# Side-chain replacements in a nanobody against a Mamiellales peptidylprolyl isomerase

The binder covers a surface of the Mamiellales peptidylprolyl isomerase made up of a proline-containing turn between strands, nearby basic loops, and helical segments rich in charged residues. All structures and effects on binding described here come from computational prediction, not from experiment.

Target sequence: MTRRFGLKGGLAWLGALTFGVLSEQLKTRRETREAIENTEDVRREDLKTVELPSGVTYVEYTRGGGERVRKQYLCAAKLRARAVSAEEAEAYAYDTESAGREIVWSFGGKLGPPLCRGLEEGVAGMRQGGRRVVRVPARLAFGSDGADFPRGGKIDPDRDVEFDVTLTRVSVPPS

Starting nanobody: QVQLQESGGGLVQAGGSLRLSCAASGNTDSDWAWGWYRQAPGKEREFVAAILWDGSTIYADSVKGRFTISRDNAKNTVYLQMNSLKPEDTAVYYCASGFDGYWGQGTQVTVSS

The predicted pose of the binder on its target:
Amino acid sequence: MTRRFGLKGGLAWLGALTFGVLSEQLKTRRETREAIENTEDVRREDLKTVELPSGVTYVEYTRGGGERVRKQYLCAAKLRARAVSAEEAEAYAYDTESAGREIVWSFGGKLGPPLCRGLEEGVAGMRQGGRRVVRVPARLAFGSDGADFPRGGKIDPDRDVEFDVTLTRVSVPPS
Amino acid sequence: QVQLQESGGGLVQAGGSLRLSCAASGNTDSDWAWGWYRQAPGKEREFVAAILWDGSTIYADSVKGRFTISRDNAKNTVYLQMNSLKPEDTAVYYCASGFDGYWGQGTQVTVSS
């Protein structure tokens, strides 16, 4: 650092850094506000089961706002998972609220429990703030391996799985 | 608005082949997933085949080894090659596309013994 950049140079450098950080914080807050403002609960009479090409089905309870999830986007979600039962709901085997933190992953990337291919079929095209209940056939869930979760919950082999997913953050990858 | 146009159905003798096509217009999500379903008279609609965004394929057990799903992303089109057809394959065949669950109107396939 030369003496010619003494106080004036230092102030310009700090101003540039401060502006950059503040600009990113303001952009992030604006994007979050827009997603919240465009989020809307689906009216009860408008609830419907959507059948996807893969055999996954979902019901959307909340439309989110902002960008739709696509391959390589960074997602954060509140997530609950349980095996599908014909007569009565089973207890949730996995619940991010019990774990005290959301699940974060790169969409279309490497997956492991509680994440699976079928869940991503049901999350595709969701927007930040959206909520869906997704029913996933066993072959697109955990298949013959089933899943064991850190807090002792499990999904037995060959079970269809119900996911209750709220997409709390959708981040578009840098170009 | 997404529109799906199915074609290629018809009457064929058992042991024969047909190739179904389904083209999408207005669908920017056609690179996600495609599927085929069928419904025989008096029965519920059943899954036949799907092709996912990564190109992986899924088939119902009743059609494995006889049917092949494929896609042409440049044409926004999915295909179902149906070989060794049986009378039990007689149904209306529907295509599905994207992550919002768009469906075609169906094409009739009739397999005579």
């Amino acid at each position: 650092m030369t003496r010619r950049f003494g106080l004036k140079g230092g102030l310009a450098w700090l101003g540039a850094l401060t502006f950059g950080v503040l600009s990113e914080q303001l952009k992030t807050r604006r994007e979050t506000r827009e997603a919240i403002e465009n989020t809307e609960d689906v009216r009860r009479e408008d609830l419907k089961t959507v059948e996807l090409p893969s055999g996954v089905t979902y019901v959307e309870y909340t439309r989110g706002g902002g960008e739709r999830v696509r391959k390589q986007y960074l997602c954060a979600a509140k997530l609950r998972a349980r095996a599908v039962s014909a007569e009565e709901a089973e207890a949730y085997a996995y619940d991010t609220e019990s774990a005290g933190r959301e699940i974060v992953w790169s969409f279309g990337g490497k997956l492991g429990p509680p994440l699976c291919r079928g869940l991503e079929e049901g999350v595709a095209g969701m927007r930040q703030g959206g909520r869906r209940v997704v029913r996933v056939p066993a072959r697109l869930a955990f298949g013959s391996d089933g899943a064991d979760f850190p807090r002792g919950g499990k999904i037995d082999p060959d079970r269809d799985v119900e996911f209750d997913v709220t997409l709390t953050r959708v981040s578009v990858p840098p170009s | 608005q997404v529109q799906l146009q199915e074609s290629g159905g018809g009457l064929v003798q058992a042991g024969g082949s047909l190739r179904l096509s389904c083209a999408a217009s207005g669908n920017t999500d056609s690179d996600w997933a495609w599927g085929w379903y069928r419904q025989a008279p008096g029965k519920e609609r059943e899954f036949v085949a799907a092709i996912l965004w990564d190109g992986s394929t899924i088939y119902a057990d009743s059609v494995k080894g006889r049917f092949t799903i494929s896609r042409d992303n440049a044409k926004n089109t999915v295909y179902l090659q149906m070989n060794s057809l049986k009378p039990e394959d007689t149904a209306v065949y529907y295509c599905a596309s994207g992550f919002d669950g768009y469906w075609g109107q169906g094409t009739q396939v009739t397999v005579s013994s």

Residues are numbered sequentially along each chain, without an antibody numbering scheme. Each mutant is built on and compared with the baseline, the best design up to that point, which is initially the starting nanobody.

## W32N and L52H

With W32N in CDR1 and L52H in CDR2, the mutant ranks far worse. In the baseline, binder W32 lies against target F107, E121 and A124 and hydrogen-bonds to E121, while binder L52 rests on target S54 and R117. The mutant cannot be placed reliably on the target. Both replacements trade hydrophobic surface for polar groups, which may weaken packing, but their effects cannot be separated.

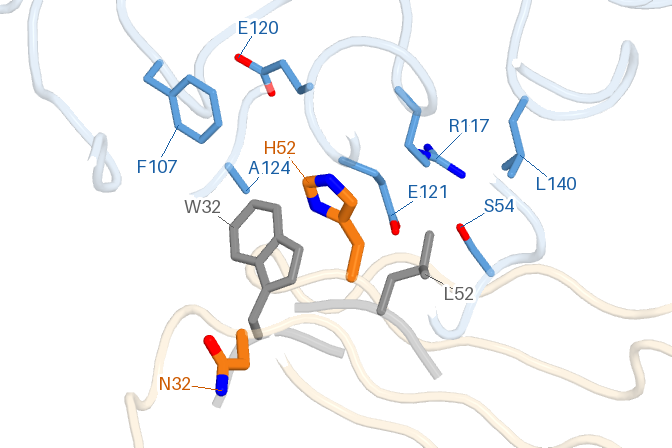
Binder L52H and W32N near target S54, F107, R117, E121 and A124, with old side chains in gray, new ones in orange and target residues in blue. Throughout, dashed lines are the polar contacts of just the one model drawn; the description keeps to bonds found in a majority of the models.

## D54E and F99K

Combining D54E in CDR2 with F99K in CDR3 also ranks far worse. Binder D54 forms a salt bridge with target R117, and binder F99 sits against target R68, A124 and G125. The mutant has no dependable binding geometry. Glutamate keeps the charge but extends its reach, whereas lysine removes a ring and brings positive charge near R68. Either could be responsible.

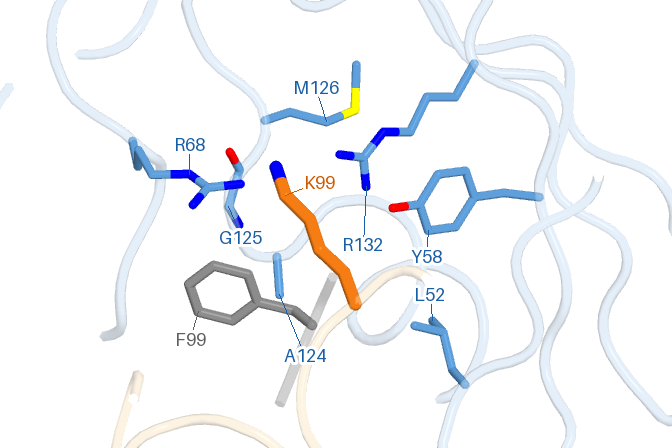
F99K, overlaid on the baseline pose, near target R68, A124 and G125.

## T28W

The CDR1 replacement T28W ranks worse. Neither threonine nor tryptophan makes a stable target contact here, but binder W32 loses its packing with target F107 and E121 and its hydrogen bond to E121. The bulky indole may act indirectly by shifting the loop.

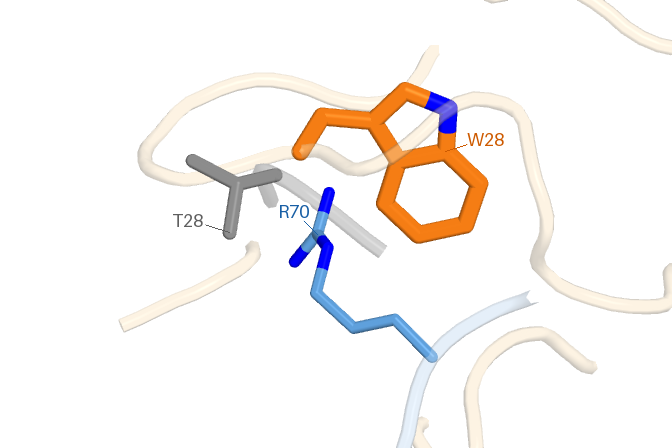
T28W with target R70.

## W34V

Introducing W34V in CDR1 gives a far worse rank. The tryptophan only grazes target P53, yet with valine the model finds no convincing complex. So light a contact hardly explains the result, and the large ring may instead support the nanobody's own structure.

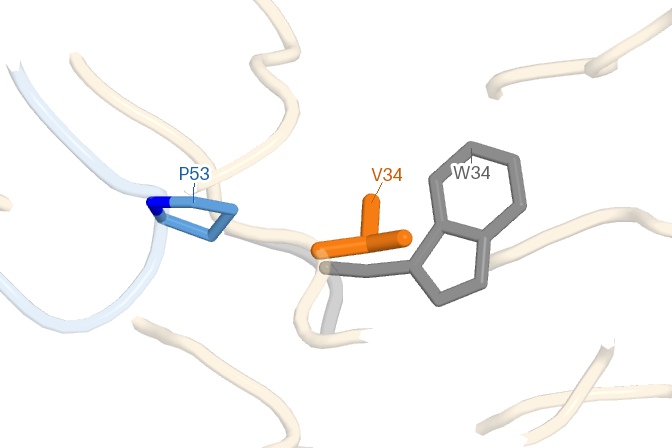
W34V, superimposed on the baseline pose, beside target P53.

## G35S

The G35S mutant, altered at the end of CDR1, ranks far worse. Binder G35 makes only marginal contact with target P53, and serine leaves the binding orientation uncertain. One reading is that the proline needs the space left open by a residue without a side chain.

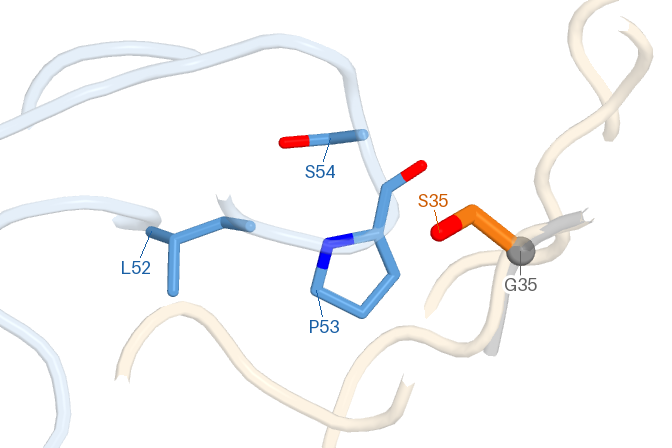
G35S, overlaid on the baseline pose, with target L52, P53 and S54.

## G98A and F99N

The adjacent CDR3 replacements G98A and F99N together rank far worse. Binder G98 brushes target L52 and P53, and binder F99 covers target R68, A124 and G125. No reliable arrangement emerges for the mutant. The added methyl could crowd the turn, or asparagine could be a poor substitute for the flat ring. Both mutants lacking F99 carry another replacement, so its importance is not isolated.

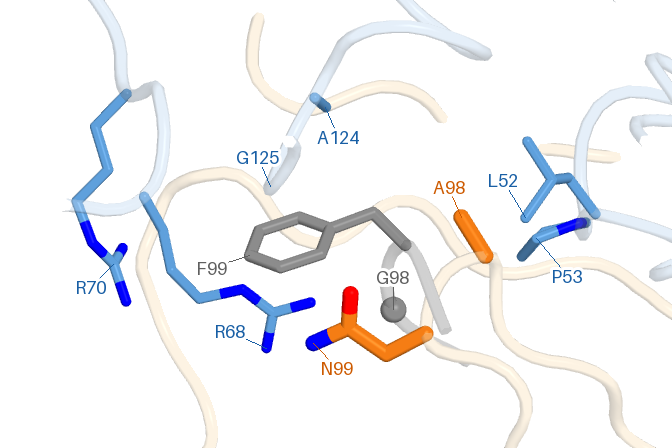
F99N and G98A, placed on the baseline pose, near target L52, P53, R68, A124 and G125.

## W32R

On its own, W32R in CDR1 ranks worse. The tryptophan's contacts with target F107, E121 and A124 disappear, and arginine forms no lasting replacement for them, despite the nearby glutamate. Binder W53 gains a hydrogen bond to target E121. In this baseline, the patch appears to suit a broad aromatic surface better than a flexible, charged one.

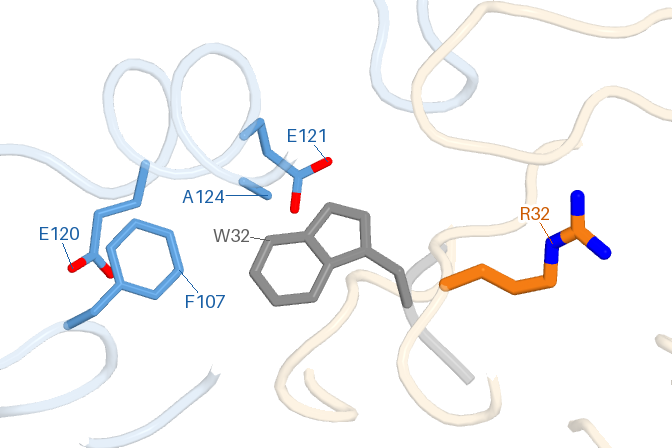
W32R with target F107, E120, E121 and A124.

## G35L

Leucine at CDR1 position 35, G35L, ranks far worse. Glycine's light contact with target P53 gives way to a complex that cannot be modelled with confidence. Leucine could in principle pack well with proline, so limited room seems a likelier cause than polarity.

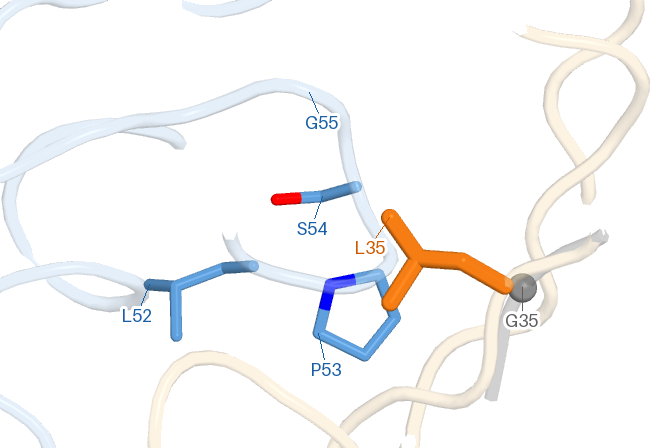
G35L, overlaid on the baseline pose, against target L52, P53, S54 and G55.

## G35Q

A far worse rank also follows G35Q in CDR1. Where glycine skims target P53, glutamine yields no settled placement of the binder. Its flexibility and hydrogen-bonding amide apparently do not offset its volume.

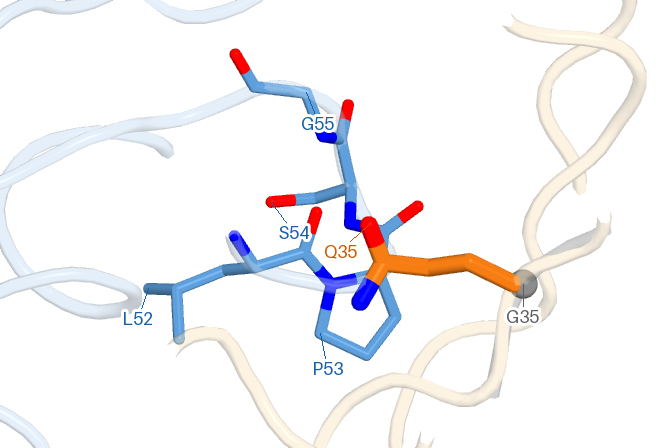
G35Q, superimposed on the baseline pose, near target L52, P53, S54 and G55.

## W53F and A96N

The mutant carrying W53F in CDR2 and A96N in CDR3 ranks better. Binder W53 lies on target K71 and G108, and the smaller phenylalanine retains the K71 contact. Binder N96 keeps alanine's packing on target P53 and adds a hydrogen bond to the backbone of target E51. Elsewhere, the salt bridge between binder D54 and target R117 is lost.

An amide satisfying an exposed backbone group is a plausible source of the gain, though neither replacement is tested alone. Both are carried into the new baseline.

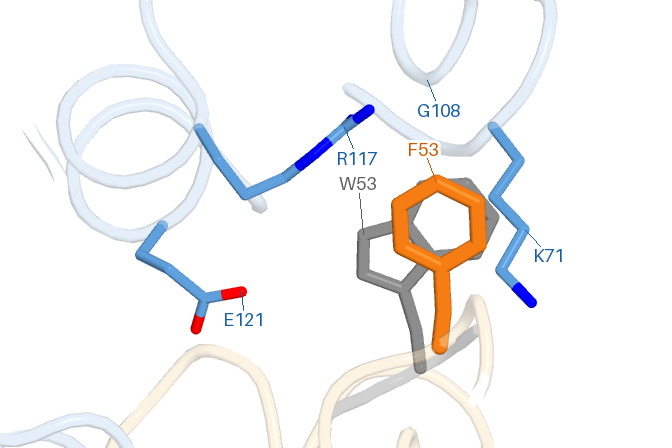
W53F with target K71, G108, R117 and E121.

## G35S

Repeated on the updated baseline, G35S again ranks far worse. The CDR1 glycine still just touches target P53, and the serine mutant again lacks a trustworthy pose. The replacements at binder positions 53 and 96 do not appear to relax this constraint.

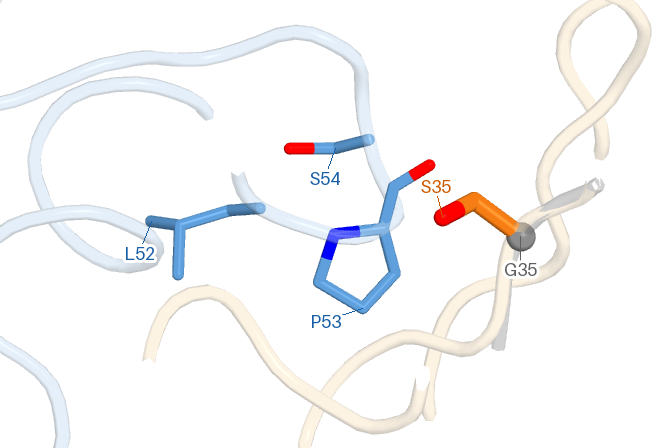
G35S, overlaid on the baseline pose, beside target L52, P53 and S54.

## D29Y and G35F

Two aromatic replacements in CDR1, D29Y and G35F, give a mutant that ranks far worse. Tyrosine cannot reproduce the salt bridge from binder D29 to target R70, and phenylalanine adds a ring where glycine grazes target P53. The complex is not reliably predicted. Given the single replacements at position 35, G35F could be sufficient, so the cost of D29Y is unknown.

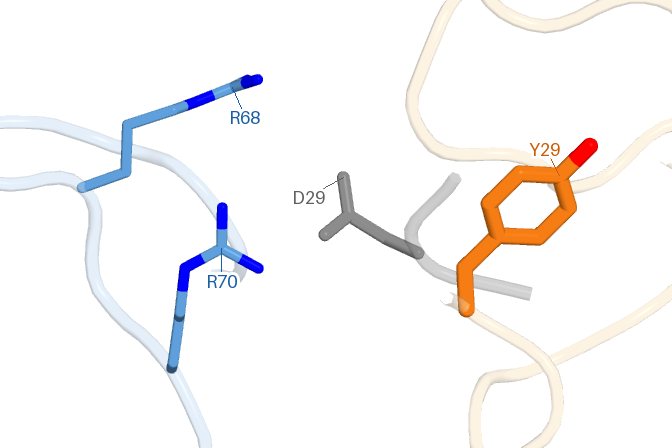
D29Y, placed on the baseline pose, near target R68 and R70.

## D29P and A33E

Pairing D29P with A33E, both in CDR1, ranks far worse. In the baseline, binder D29 pairs with target R70 and binder A33 rests on target P53, while the mutant has no well-defined binding mode. Proline removes the charge and restricts the backbone, and glutamate puts a larger, charged group at a nonpolar contact. Either or both may matter.

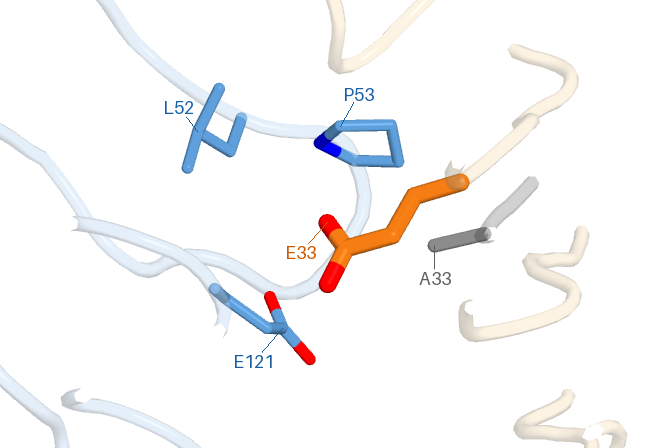
A33E with target L52, P53 and E121.

## T28I

With T28I in CDR1, the design ranks better. Position 28 has no persistent target contact before or after, although binder N96 now also packs against target L52. The contacts do not explain how this arises. Isoleucine keeps threonine's branched shape and may settle the loop in a way that the much larger tryptophan does not. T28I joins the baseline.

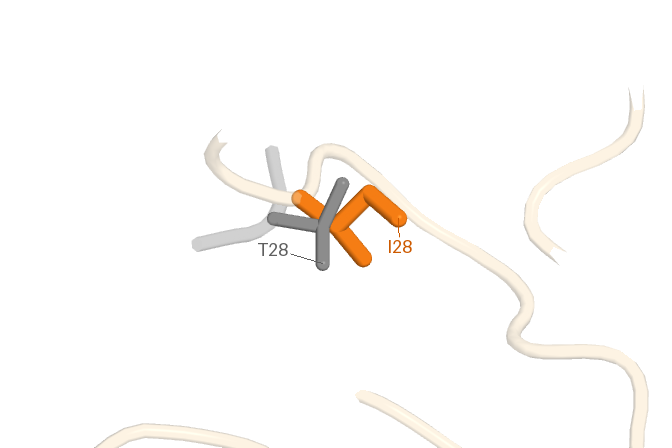
T28I, with no target residue close enough to be drawn.

## G98I and D100R

Replacing two CDR3 residues, G98I and D100R, ranks far worse. Binder G98 lightly touches target L52 and P53. Binder D100, salt-bridged to target R68 in the starting design, now only skirts target V50, L52, Y58 and R132. The mutant finds no credible docking position. Crowding by isoleucine and charge reversal near target arginines are both possible causes.

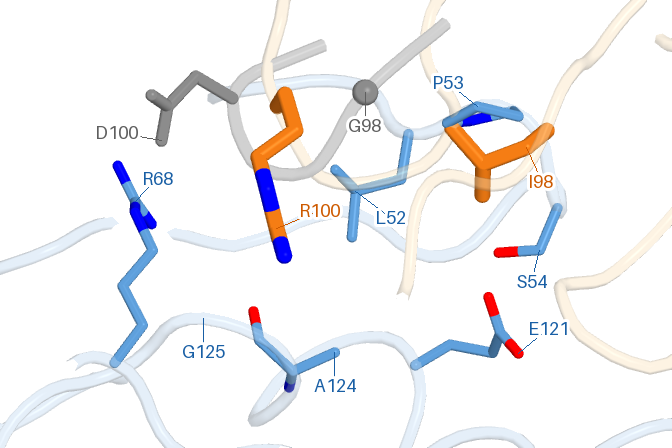
G98I and D100R, overlaid on the baseline pose, near target L52, P53, R68 and E121.

## D31G and N96T

D31G in CDR1 together with N96T in CDR3 ranks far worse. The faint contacts of binder D31 with target R70 and K71 vanish. Threonine at binder position 96 still meets target P53 but loses the hydrogen bond to the E51 backbone and the packing on target L52.

The framework contacts change too. Binder Y37 switches its hydrogen bond from the backbone of target L52 to that of P53, binder F47 leaves target S54, and binder W103 leaves target E51. This suggests that asparagine helps align the binder on the turn, although added loop flexibility from D31G may contribute.

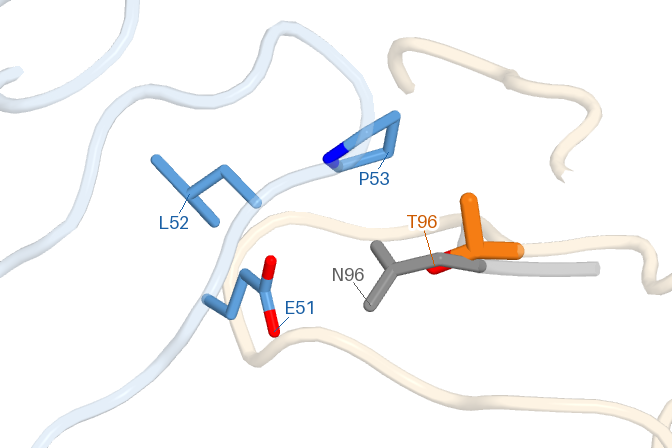
N96T with target E51, L52 and P53.

## G35H

The CDR1 mutant G35H ranks far worse. Histidine replaces the glycine that brushes target P53, and no secure pose results. Small, large, polar and nonpolar side chains all fare poorly here, consistent with a lack of space or a backbone that needs glycine.

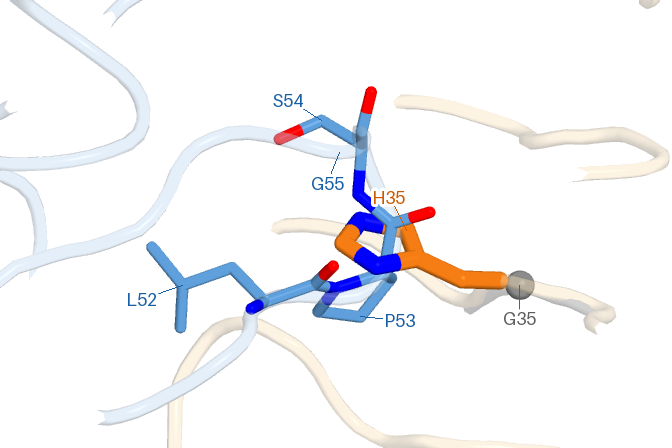
G35H, superimposed on the baseline pose, near target L52, P53, S54 and G55.

## A50F

Enlarging a CDR2 side chain with A50F produces a far worse rank. Binder A50 is in slight contact with target P53 and S54, and phenylalanine leaves the binder's placement unresolved. The ring probably intrudes on the space occupied by the turn.

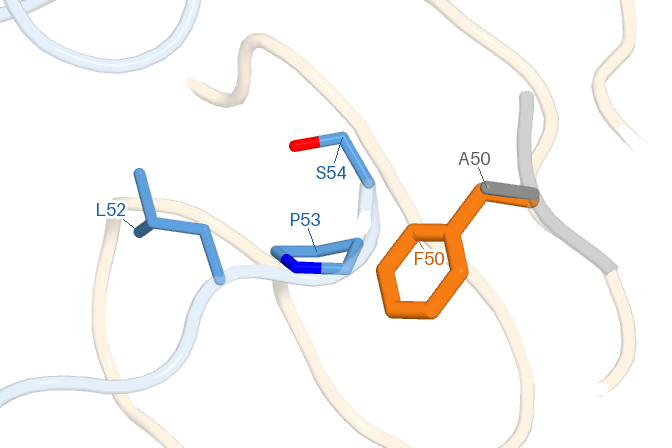
A50F, overlaid on the baseline pose, with target L52, P53 and S54.

## The best design

The best design carries T28I, W53F and A96N and ranks far better than the starting nanobody. Its interface is predicted with moderate confidence.

Final nanobody: QVQLQESGGGLVQAGGSLRLSCAASGNIDSDWAWGWYRQAPGKEREFVAAILFDGSTIYADSVKGRFTISRDNAKNTVYLQMNSLKPEDTAVYYCNSGFDGYWGQGTQVTVSS

In this model, binder F53 packs against target K71, F107, G108, E120 and E121, and its backbone hydrogen-bonds to K71 and E121. The salt bridge from binder D54 to target R117 is present again. Binder W32 and D100 are no longer among the steady contacts.

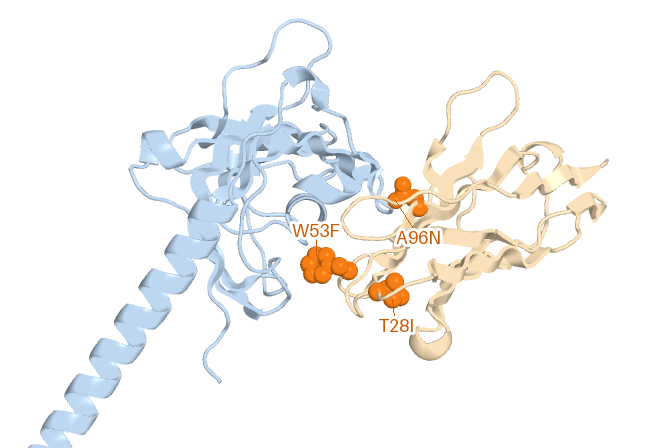
The final complex, with the target in pale blue, the binder in pale orange and side chains that differ from the start as orange spheres.

## What the target wants from a binder

The predictions favor a close fit around target E51 to G55. Binder A33, Y37 and N96 enclose P53, with Y37 and N96 also hydrogen-bonding to the target backbone. Binder R45 and W103 engage target E51, and binder F47, L52 and I58 cover target S54. Glycine at binder position 35 is the clearest preference, followed by tryptophan at 34 and alanine at 50. Paired replacements more tentatively support glycine at 98 and asparagine at 96.

Around this center, the best model has aromatic rings at binder positions 53 and 99, the latter on target R68, A124 and G125. Binder D29 and D54 supply acidic partners for target R70 and R117, and binder S56 also hydrogen-bonds to R117. These roles rest on modelled contacts more than on single replacements. Away from the interface, isoleucine is favored at binder position 28.

The predictions argue against tryptophan at 28, arginine at 32 and, less certainly, positive charge at binder positions 99 and 100. Above all, they disfavor added bulk beside target P53, where a light contact does not imply spare room.